The target is a putative periplasmic or secreted lipoprotein from an unclassified Variovorax, and the sequence shown may be one domain of it.

Target sequence: MNPDIQLRHDVFAQLNWDPAVNACDVDVRVTNGVVTLVGRVADEAQRAAAERAARRTEGLTTLLNGLTVRPAAVIAR

The binder is a nanobody of 119 residues. Both chains are numbered sequentially from their first residue, so binder numbers may differ from standard antibody schemes.

Starting binder sequence: QVQLVESGGGLVQAGGSLRLSCTASGRTVSDFPMAWFRQAPGKEREFLATVMGSSGRTYYMDSVKGRFTISRDKGKNTVYLQMDSLKPEDTAVYYCTALELFPGPYLYWGQGTQVTVSS

Computed backbone of the complex, before any changes:
């Protein structure tokens, strides 16, 4: 398996294992070992929790946190 | 369709060891990330350890690192949790889970197995 694809899968698993993280609108992109989180989360606490979960991934060296915050009221709709 | 069945739980004295097993049926899960969680009475479910799909890499939360070991036998479609140096605080129902990432993510949970550690 391509190492970038393997790393992407491992990061996704970490996001899904953490009960503090709502990964519903989070995507993971990996190019040449650089992991980028993209998408939307409810607040800054979620953005930080997603980064913390992703950093648990063994073999991760570079993480770019591209997640944006959307108001919770918009998500609840 | 994936069904997970945990076994190996029971009563053990503090300092003792247990080995939990989790066998999948319905489909082969050898490429799925798998994990162990536990839930003590009155507490939220706690992530403990994972073994990744094709990479086979493992990760442990600090509360169990050095005492618990996750491993997998792909031929038996089974994941294990070796628990050493058990403490009364480890008393909980232990759950196995499997993660189907694509098309997913879909989480599959076992029924749980009780582990009770007496002082």
């Amino acid at each position: 398996m391509n190492p970038d694809i393997q790393l992407r899968h491992d990061v996704f698993a970490q996001l899904n294992w953490d009960p503090a993280v709502n990964a519903c609108d989070v995507d993971v992109r990996v190019t040449n070992g650089v992991v980028t989180l993209v998408g939307r989360v409810a607040d800054e606490a979620q953005r930080a929790a997603a980064e913390r979960a992703a950093r648990r991934t063994e073999g991760l060296t570079t993480l770019l946190n591209g997640l944006t915050v959307r108001p919770a009221a918009v998500i609840a709709r | 369709q994936v069904q997970l069945v945990e076994s190996g739980g029971g009563l053990v004295q503090a300092g003792g060891s247990l080995r939990l097993s989790c066998t999948a049926s319905g489909r082969t899960v050898s490429d799925f990330p798998m994990a162990w969680f536990r839930q003590a009475p009155g507490k939220e479910r706690e992530f403990l350890a994972t073994v990744m799909g094709s990479s086979g890499r493992t990760y442990y939360m600090d509360s169990v690192k050095g005492r618990f070991t996750i491993s997998r036998d792909k031929g038996k479609n089974t994941v294990y949790l070796q628990m050493d140096s058990l403490k009364p605080e480890d008393t909980a129902v232990y759950y196995c889970t499997a993660l189907e990432l694509f098309p997913g993510p879909y989480l599959y949970w076992g029924q749980g197995t009780q582990v009770t550690v007496s002082s």

The site lay mostly on helical parts of the target: Gln6, Arg8, His9, Asp10, Phe12, Ala13, Gln14, Asn16, Trp17 and Arg56, with Met1, Pro19 and Glu58 in loops. Target Trp17 was the hub. In the starting design it was touched by binder residues from CDR1 (Pro33, Ala35), the framework (Phe37, Phe47), CDR2 (Thr50) and CDR3 (Thr97, Leu99, Leu107). Binder Leu101 and Phe102 covered target His9 and Phe12, while binder Arg57 and Tyr59 reached the more polar edge at Asp10, Arg56 and Glu58.

Every structure described here, and every gain, loss or lack of change, was computed; nothing was measured. In each trial, replacements were made on the best design so far, called the parent.

## Trial 1: S54R

Note re S54R: it was predicted to weaken affinity for the target by a large margin, so the parent stayed unchanged. Ser54, in CDR2, had made only slight contact with target Met1 and Gln6. The model could not place Arg54 dependably. A long, charged side chain may have been hard to accommodate where a small one had sat.

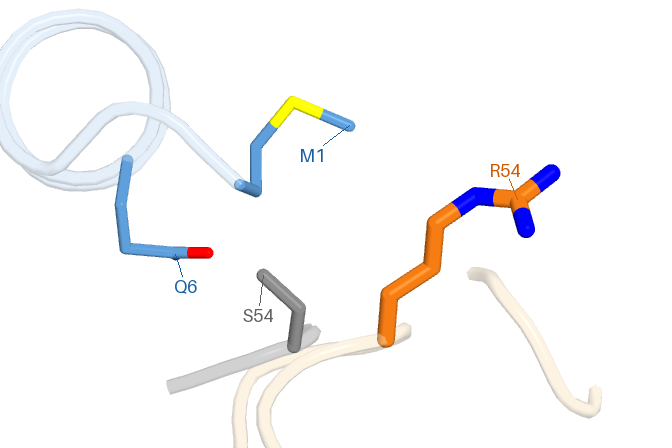
Close-up of S54R near target Met1 and Gln6, with the old side chain in gray, the new one in orange and the target's residues in blue. Each close-up shows one of several predicted models, with close polar atoms joined by dashes; the text counts only contacts that most of the models share.

## Trial 2: R57V

The R57V variant, set against the parent, was predicted to be a much weaker binder of the target, and Arg57 was retained. In CDR2, Arg57 had formed a salt bridge with target Asp10 and a hydrogen bond to the backbone of target Glu58, whose side it also lay against. Val57 had no dependable placement. Valine's side chain has neither charge nor hydrogen-bonding groups, which probably explains the loss.

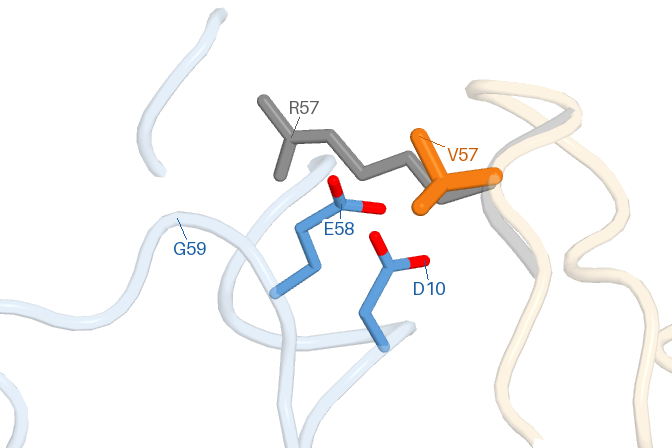
R57V laid onto the earlier design's pose, with target Asp10, Glu58 and Gly59.

## Trial 3: M34V

With M34V, the interaction was predicted to be essentially undisturbed, and the parent was kept. Met34, in CDR1, had only grazed target Trp17, and Val34 did the same. Elsewhere, binder Pro105 lost its contact with target Asn16. Exchanging one nonpolar side chain for another at a marginal contact plausibly cost little.

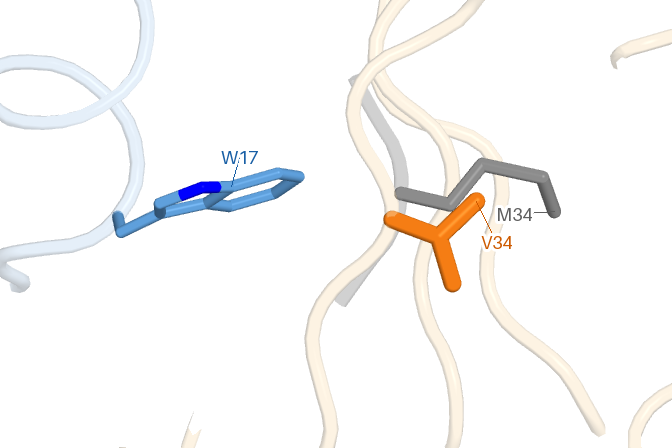
Close-up of M34V beside target Trp17.

## Trial 4: A35E

Let's talk about A35E. It was predicted to hurt binding to the target severely, so Ala35 remained. This CDR1 residue had rested against target Trp17. No trustworthy position emerged for Glu35. A likely reason is that a larger, acidic side chain suited this nonpolar contact poorly.

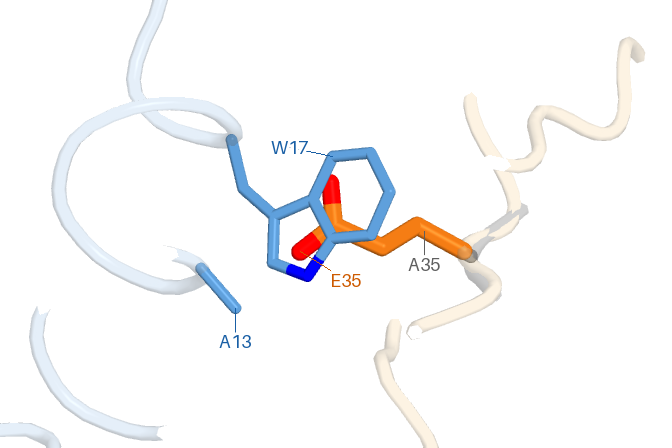
A35E laid onto the earlier design's pose, with target Ala13 and Trp17.

## Trial 5: P33I + F102E

Note re P33I + F102E: together they were predicted to weaken affinity for the target greatly, and neither was carried forward. Pro33, in CDR1, had touched target Ala13 and Trp17; Phe102, in CDR3, had covered target Arg8, His9 and Phe12. Neither new side chain was placed reliably. Glu102 gave up an aromatic surface for a charge, a plausible source of trouble, but the pair cannot show how the loss was divided.

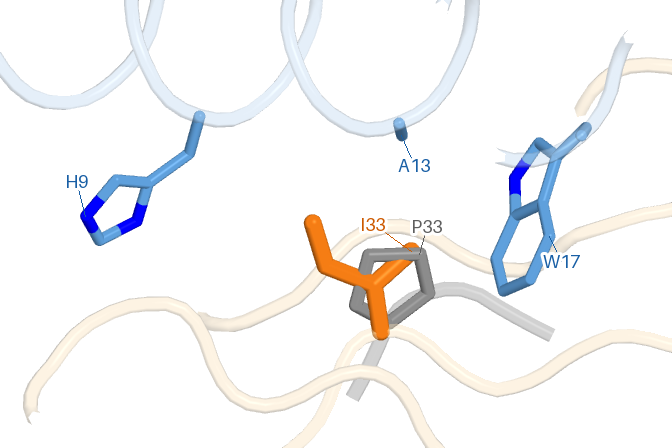
Close-up of P33I with target His9, Ala13 and Trp17.

## Trial 6: R57D

The R57D variant, set against the parent, was predicted to be a far weaker binder of the target. Arg57 therefore stayed, with its salt bridge to target Asp10 and its contacts at target Glu58. Asp57 could not be positioned with any certainty. The replacement reversed the charge beside two acidic target residues, so repulsion is the likely explanation.

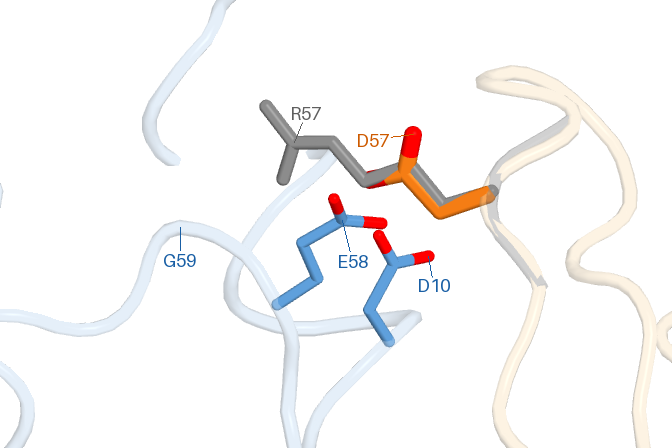
R57D laid onto the earlier design's pose, with target Asp10, Glu58 and Gly59.

## Trial 7: Y59V

With Y59V, the interaction was predicted to be badly undermined, and the parent kept Tyr59. This CDR2 side chain had lain against target Arg56. The placement of Val59 was too uncertain to interpret. Valine is much smaller than tyrosine and probably offered too little surface to the arginine.

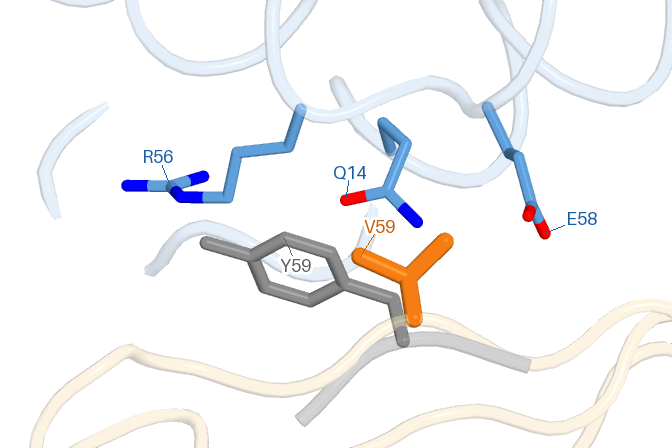
Close-up of Y59V near target Gln14, Arg56 and Glu58.

## Trial 8: F102W + L107I

Let's talk about F102W + L107I. The pair was predicted to hurt binding to the target strongly, and both replacements were dropped. In CDR3, Phe102 had contacted target Arg8, His9 and Phe12, and Leu107 had contacted target Trp17. Neither Trp102 nor Ile107 was dependably placed. Both changes kept nonpolar character, so polarity offers no ready explanation, and the pair does not reveal which change mattered.

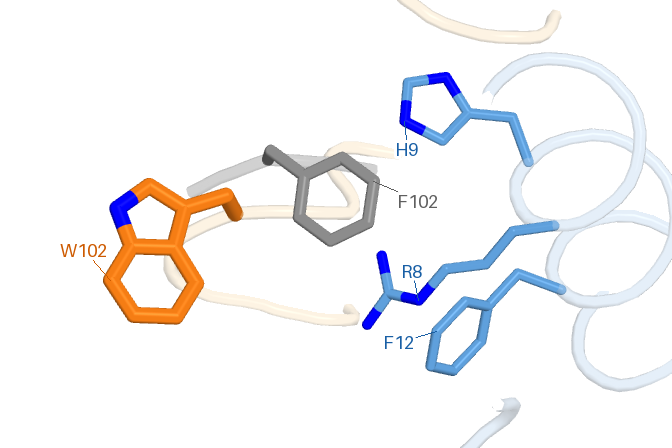
Close-up of F102W near target Arg8, His9 and Phe12.

## Trial 9: P33N + L101I

Note re P33N + L101I: the pair was predicted to weaken affinity for the target by a wide margin, leaving the parent as it was. Pro33 had touched target Ala13 and Trp17, while Leu101, in CDR3, had touched target His9 and Phe12. The model settled on no clear position for Asn33 or Ile101. Asn33 brought a polar group to a largely nonpolar contact, which may have contributed, but the two effects cannot be separated.

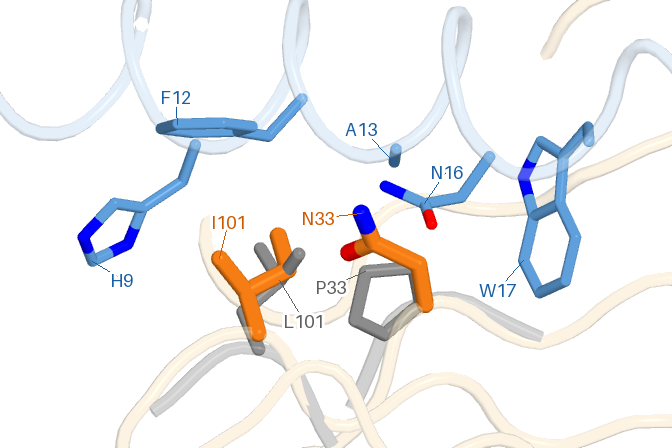
P33N + L101I laid onto the earlier design's pose, with target His9, Phe12, Ala13, Asn16 and Trp17.

## Trial 10: L107Q

The L107Q variant, set against the parent, was predicted to be a weaker binder of the target, a plain loss rather than a drastic one. Leu107 was kept. It had rested on target Trp17, whereas Gln107 had no secure placement. A polar side chain was probably a poorer partner for this aromatic surface.

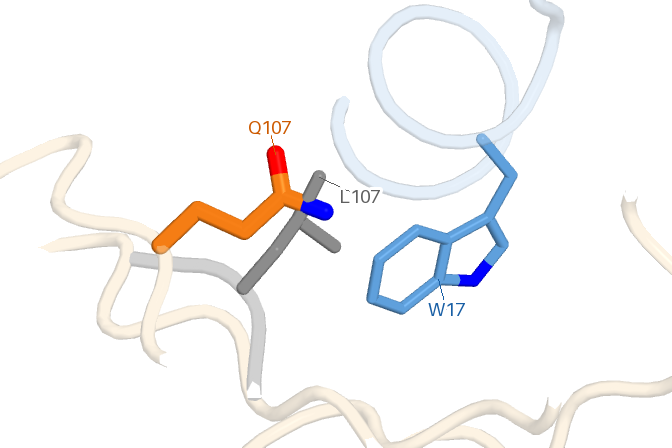
Close-up of L107Q beside target Trp17.

## Trial 11: L99E

With L99E, the interaction was predicted to be heavily undermined, and the parent did not change. Leu99, in CDR3, had touched target Ala13, Asn16 and Trp17. Glu99 could not be located reliably. Putting a negative charge in place of a nonpolar side chain against Ala13 and Trp17 likely carried a high cost.

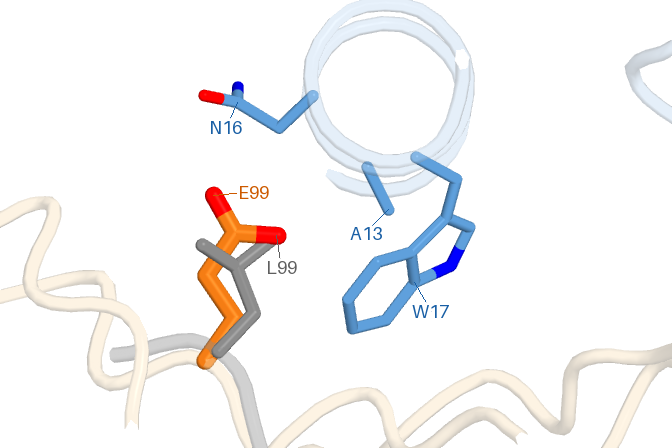
L99E laid onto the earlier design's pose, with target Ala13, Asn16 and Trp17.

## Trial 12: S54H + Y59M

Let's talk about S54H + Y59M. Together they were predicted to help binding to the target, a plain gain, and both were carried into a new parent. His54 now lay against target Met1, which Ser54 had hardly reached. Met59 kept the contact with target Arg56, and binder Met61 joined it there. The added contact surface may account for the gain, though the pair does not show which replacement earned it.

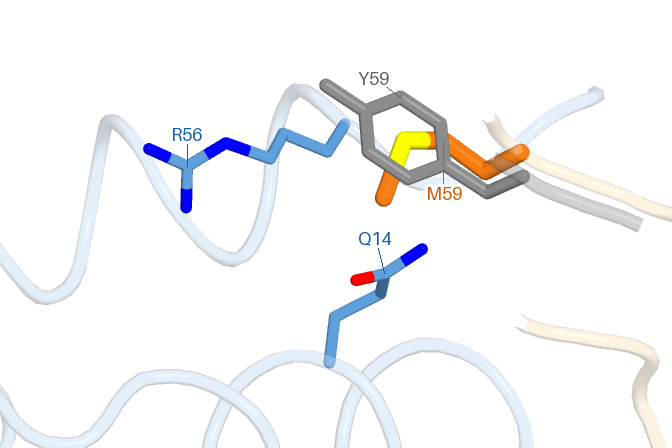
Close-up of Y59M near target Gln14 and Arg56.

## Trial 13: F102W

Note re F102W, now tested alone on the new parent: it was predicted to weaken affinity for the target greatly, so Phe102 stayed. In this parent, Phe102 touched target His9 and Phe12. Trp102 had no dependable placement. Since tryptophan is also aromatic, its greater size is the likelier problem.

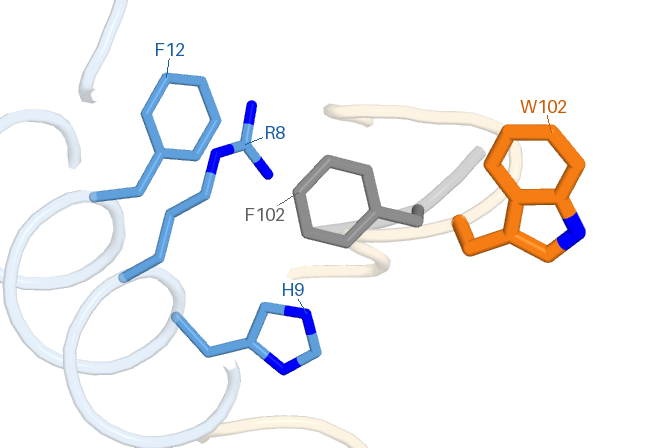
Close-up of F102W near target Arg8, His9 and Phe12.

## Trial 14: R57N

The R57N variant, set against the parent, was predicted to be a much stronger binder of the target, and Asn57 was carried forward. In this parent, Arg57 had hydrogen-bonded to the backbone of target Glu58 and lain against that residue, without the earlier salt bridge to target Asp10. Asn57 kept the contact with Glu58 and formed a hydrogen bond to Asp10. A shorter, neutral side chain that can still hydrogen-bond seems to have suited this acidic corner.

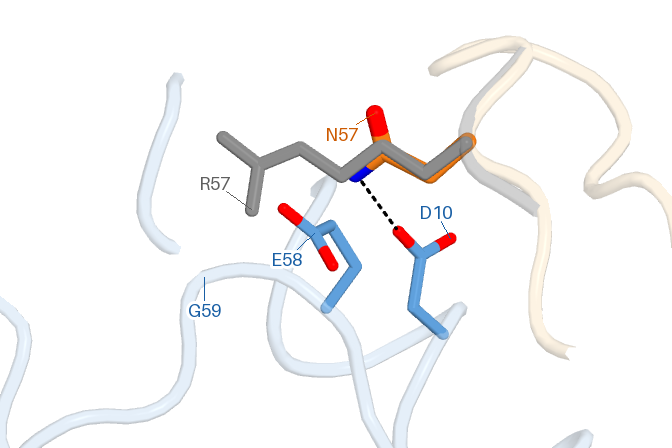
Close-up of R57N near target Asp10, Glu58 and Gly59.

## Trial 15: M59Q

With M59Q, the interaction was predicted to be severely undermined, and the parent kept Met59. Met59 had rested on target Arg56. Gln59 instead hydrogen-bonded to the backbone of Arg56, while binder Met61 lost its own contact with that residue. The new hydrogen bond apparently did not repay the lost nonpolar contact.

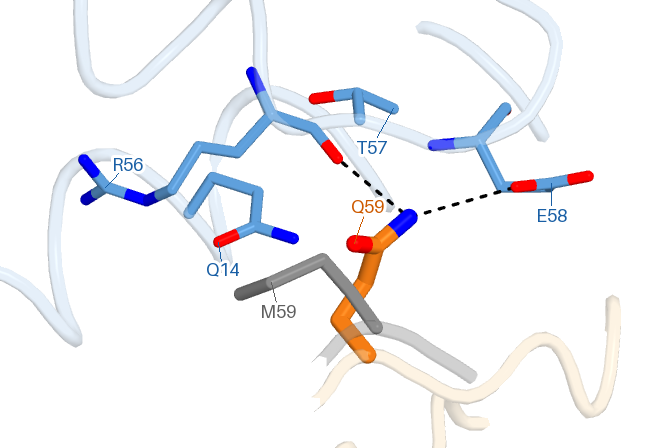
Close-up of M59Q near target Gln14, Arg56, Thr57 and Glu58.

## Trial 16: T97H

Let's talk about T97H. It was predicted to hurt binding to the target badly, and Thr97 was retained. This CDR3 residue had touched target Trp17, but His97 could not be placed with assurance. Histidine is considerably larger than threonine, and the spot may not have had room for it.

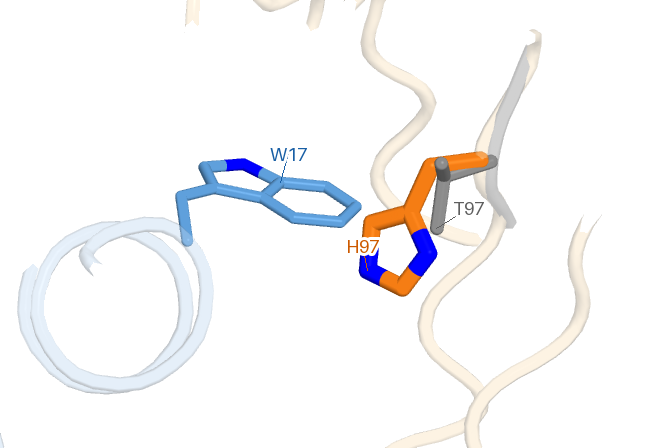
T97H laid onto the earlier design's pose, with target Trp17.

## Trial 17: L107F

Note re L107F: it was predicted to improve affinity for the target, a plain gain, and Phe107 entered the new parent. Leu107 had touched target Trp17 alone; Phe107 touched both Trp17 and target Asn16. Binder Leu101 also gained a contact with target Ala13. The larger aromatic side chain probably helped by covering more of the target.

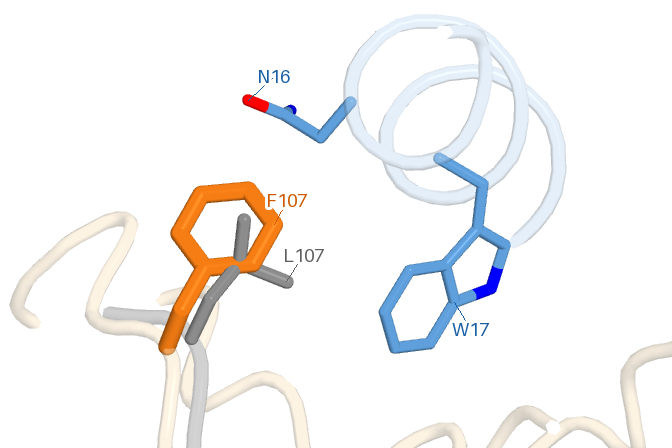
Close-up of L107F near target Asn16 and Trp17.

## Trial 18: A35Y

The A35Y variant, set against the parent, was predicted to be a far weaker binder of the target, so Ala35 stayed. It had rested on target Trp17, and Tyr35 found no reliable position there. Tyrosine is far bulkier than alanine, so crowding is the simplest inference.

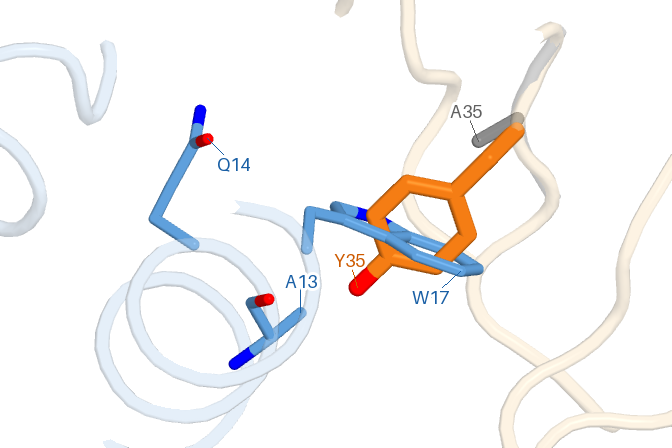
A35Y laid onto the earlier design's pose, with target Ala13, Gln14 and Trp17.

## The final design

The overall best design was the parent left after Trial 18. It carried S54H + R57N + Y59M + L107F and was predicted to bind far more strongly than the starting design.

Final binder sequence: QVQLVESGGGLVQAGGSLRLSCTASGRTVSDFPMAWFRQAPGKEREFLATVMGHSGNTMYMDSVKGRFTISRDKGKNTVYLQMDSLKPEDTAVYYCTALELFPGPYFYWGQGTQVTVSS

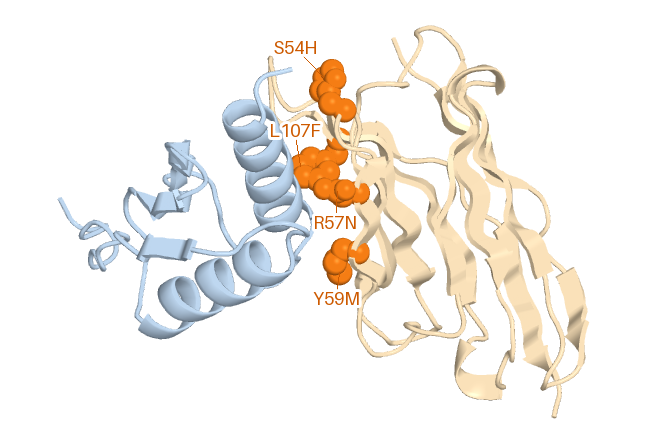
The whole final complex, with the target in pale blue, the binder in pale orange and the side chains that differ from the start as orange spheres.

## What this target wants from a binder

The predictions favor a closely fitted, mostly nonpolar surface around target Trp17. At binder position 35 they favor small Ala over Glu or Tyr, and at 97 they favor Thr over His. Position 99 suits Leu and should not carry Glu. Position 107 favors Phe, then Leu, with Gln weaker; Ile was tried only in a pair, so its own effect is unknown.

Over target His9 and Phe12, position 102 favors Phe. Trp was unfavorable there even alone, so being aromatic is not enough; Glu failed only alongside another change. Positions 33 and 101 make contacts worth keeping, but their replacements were never tested singly.

At the polar edge, position 57 favors a side chain that can hydrogen-bond without adding negative charge near target Asp10 and Glu58: Asn over Arg, with Val and Asp to be avoided. Position 59 favors a sizeable side chain against target Arg56, either Met or Tyr, rather than small Val or polar Gln. Position 54 disfavored Arg, while His reached target Met1 in a favorable pair whose credit remains shared. Position 34 tolerated Val with little predicted effect.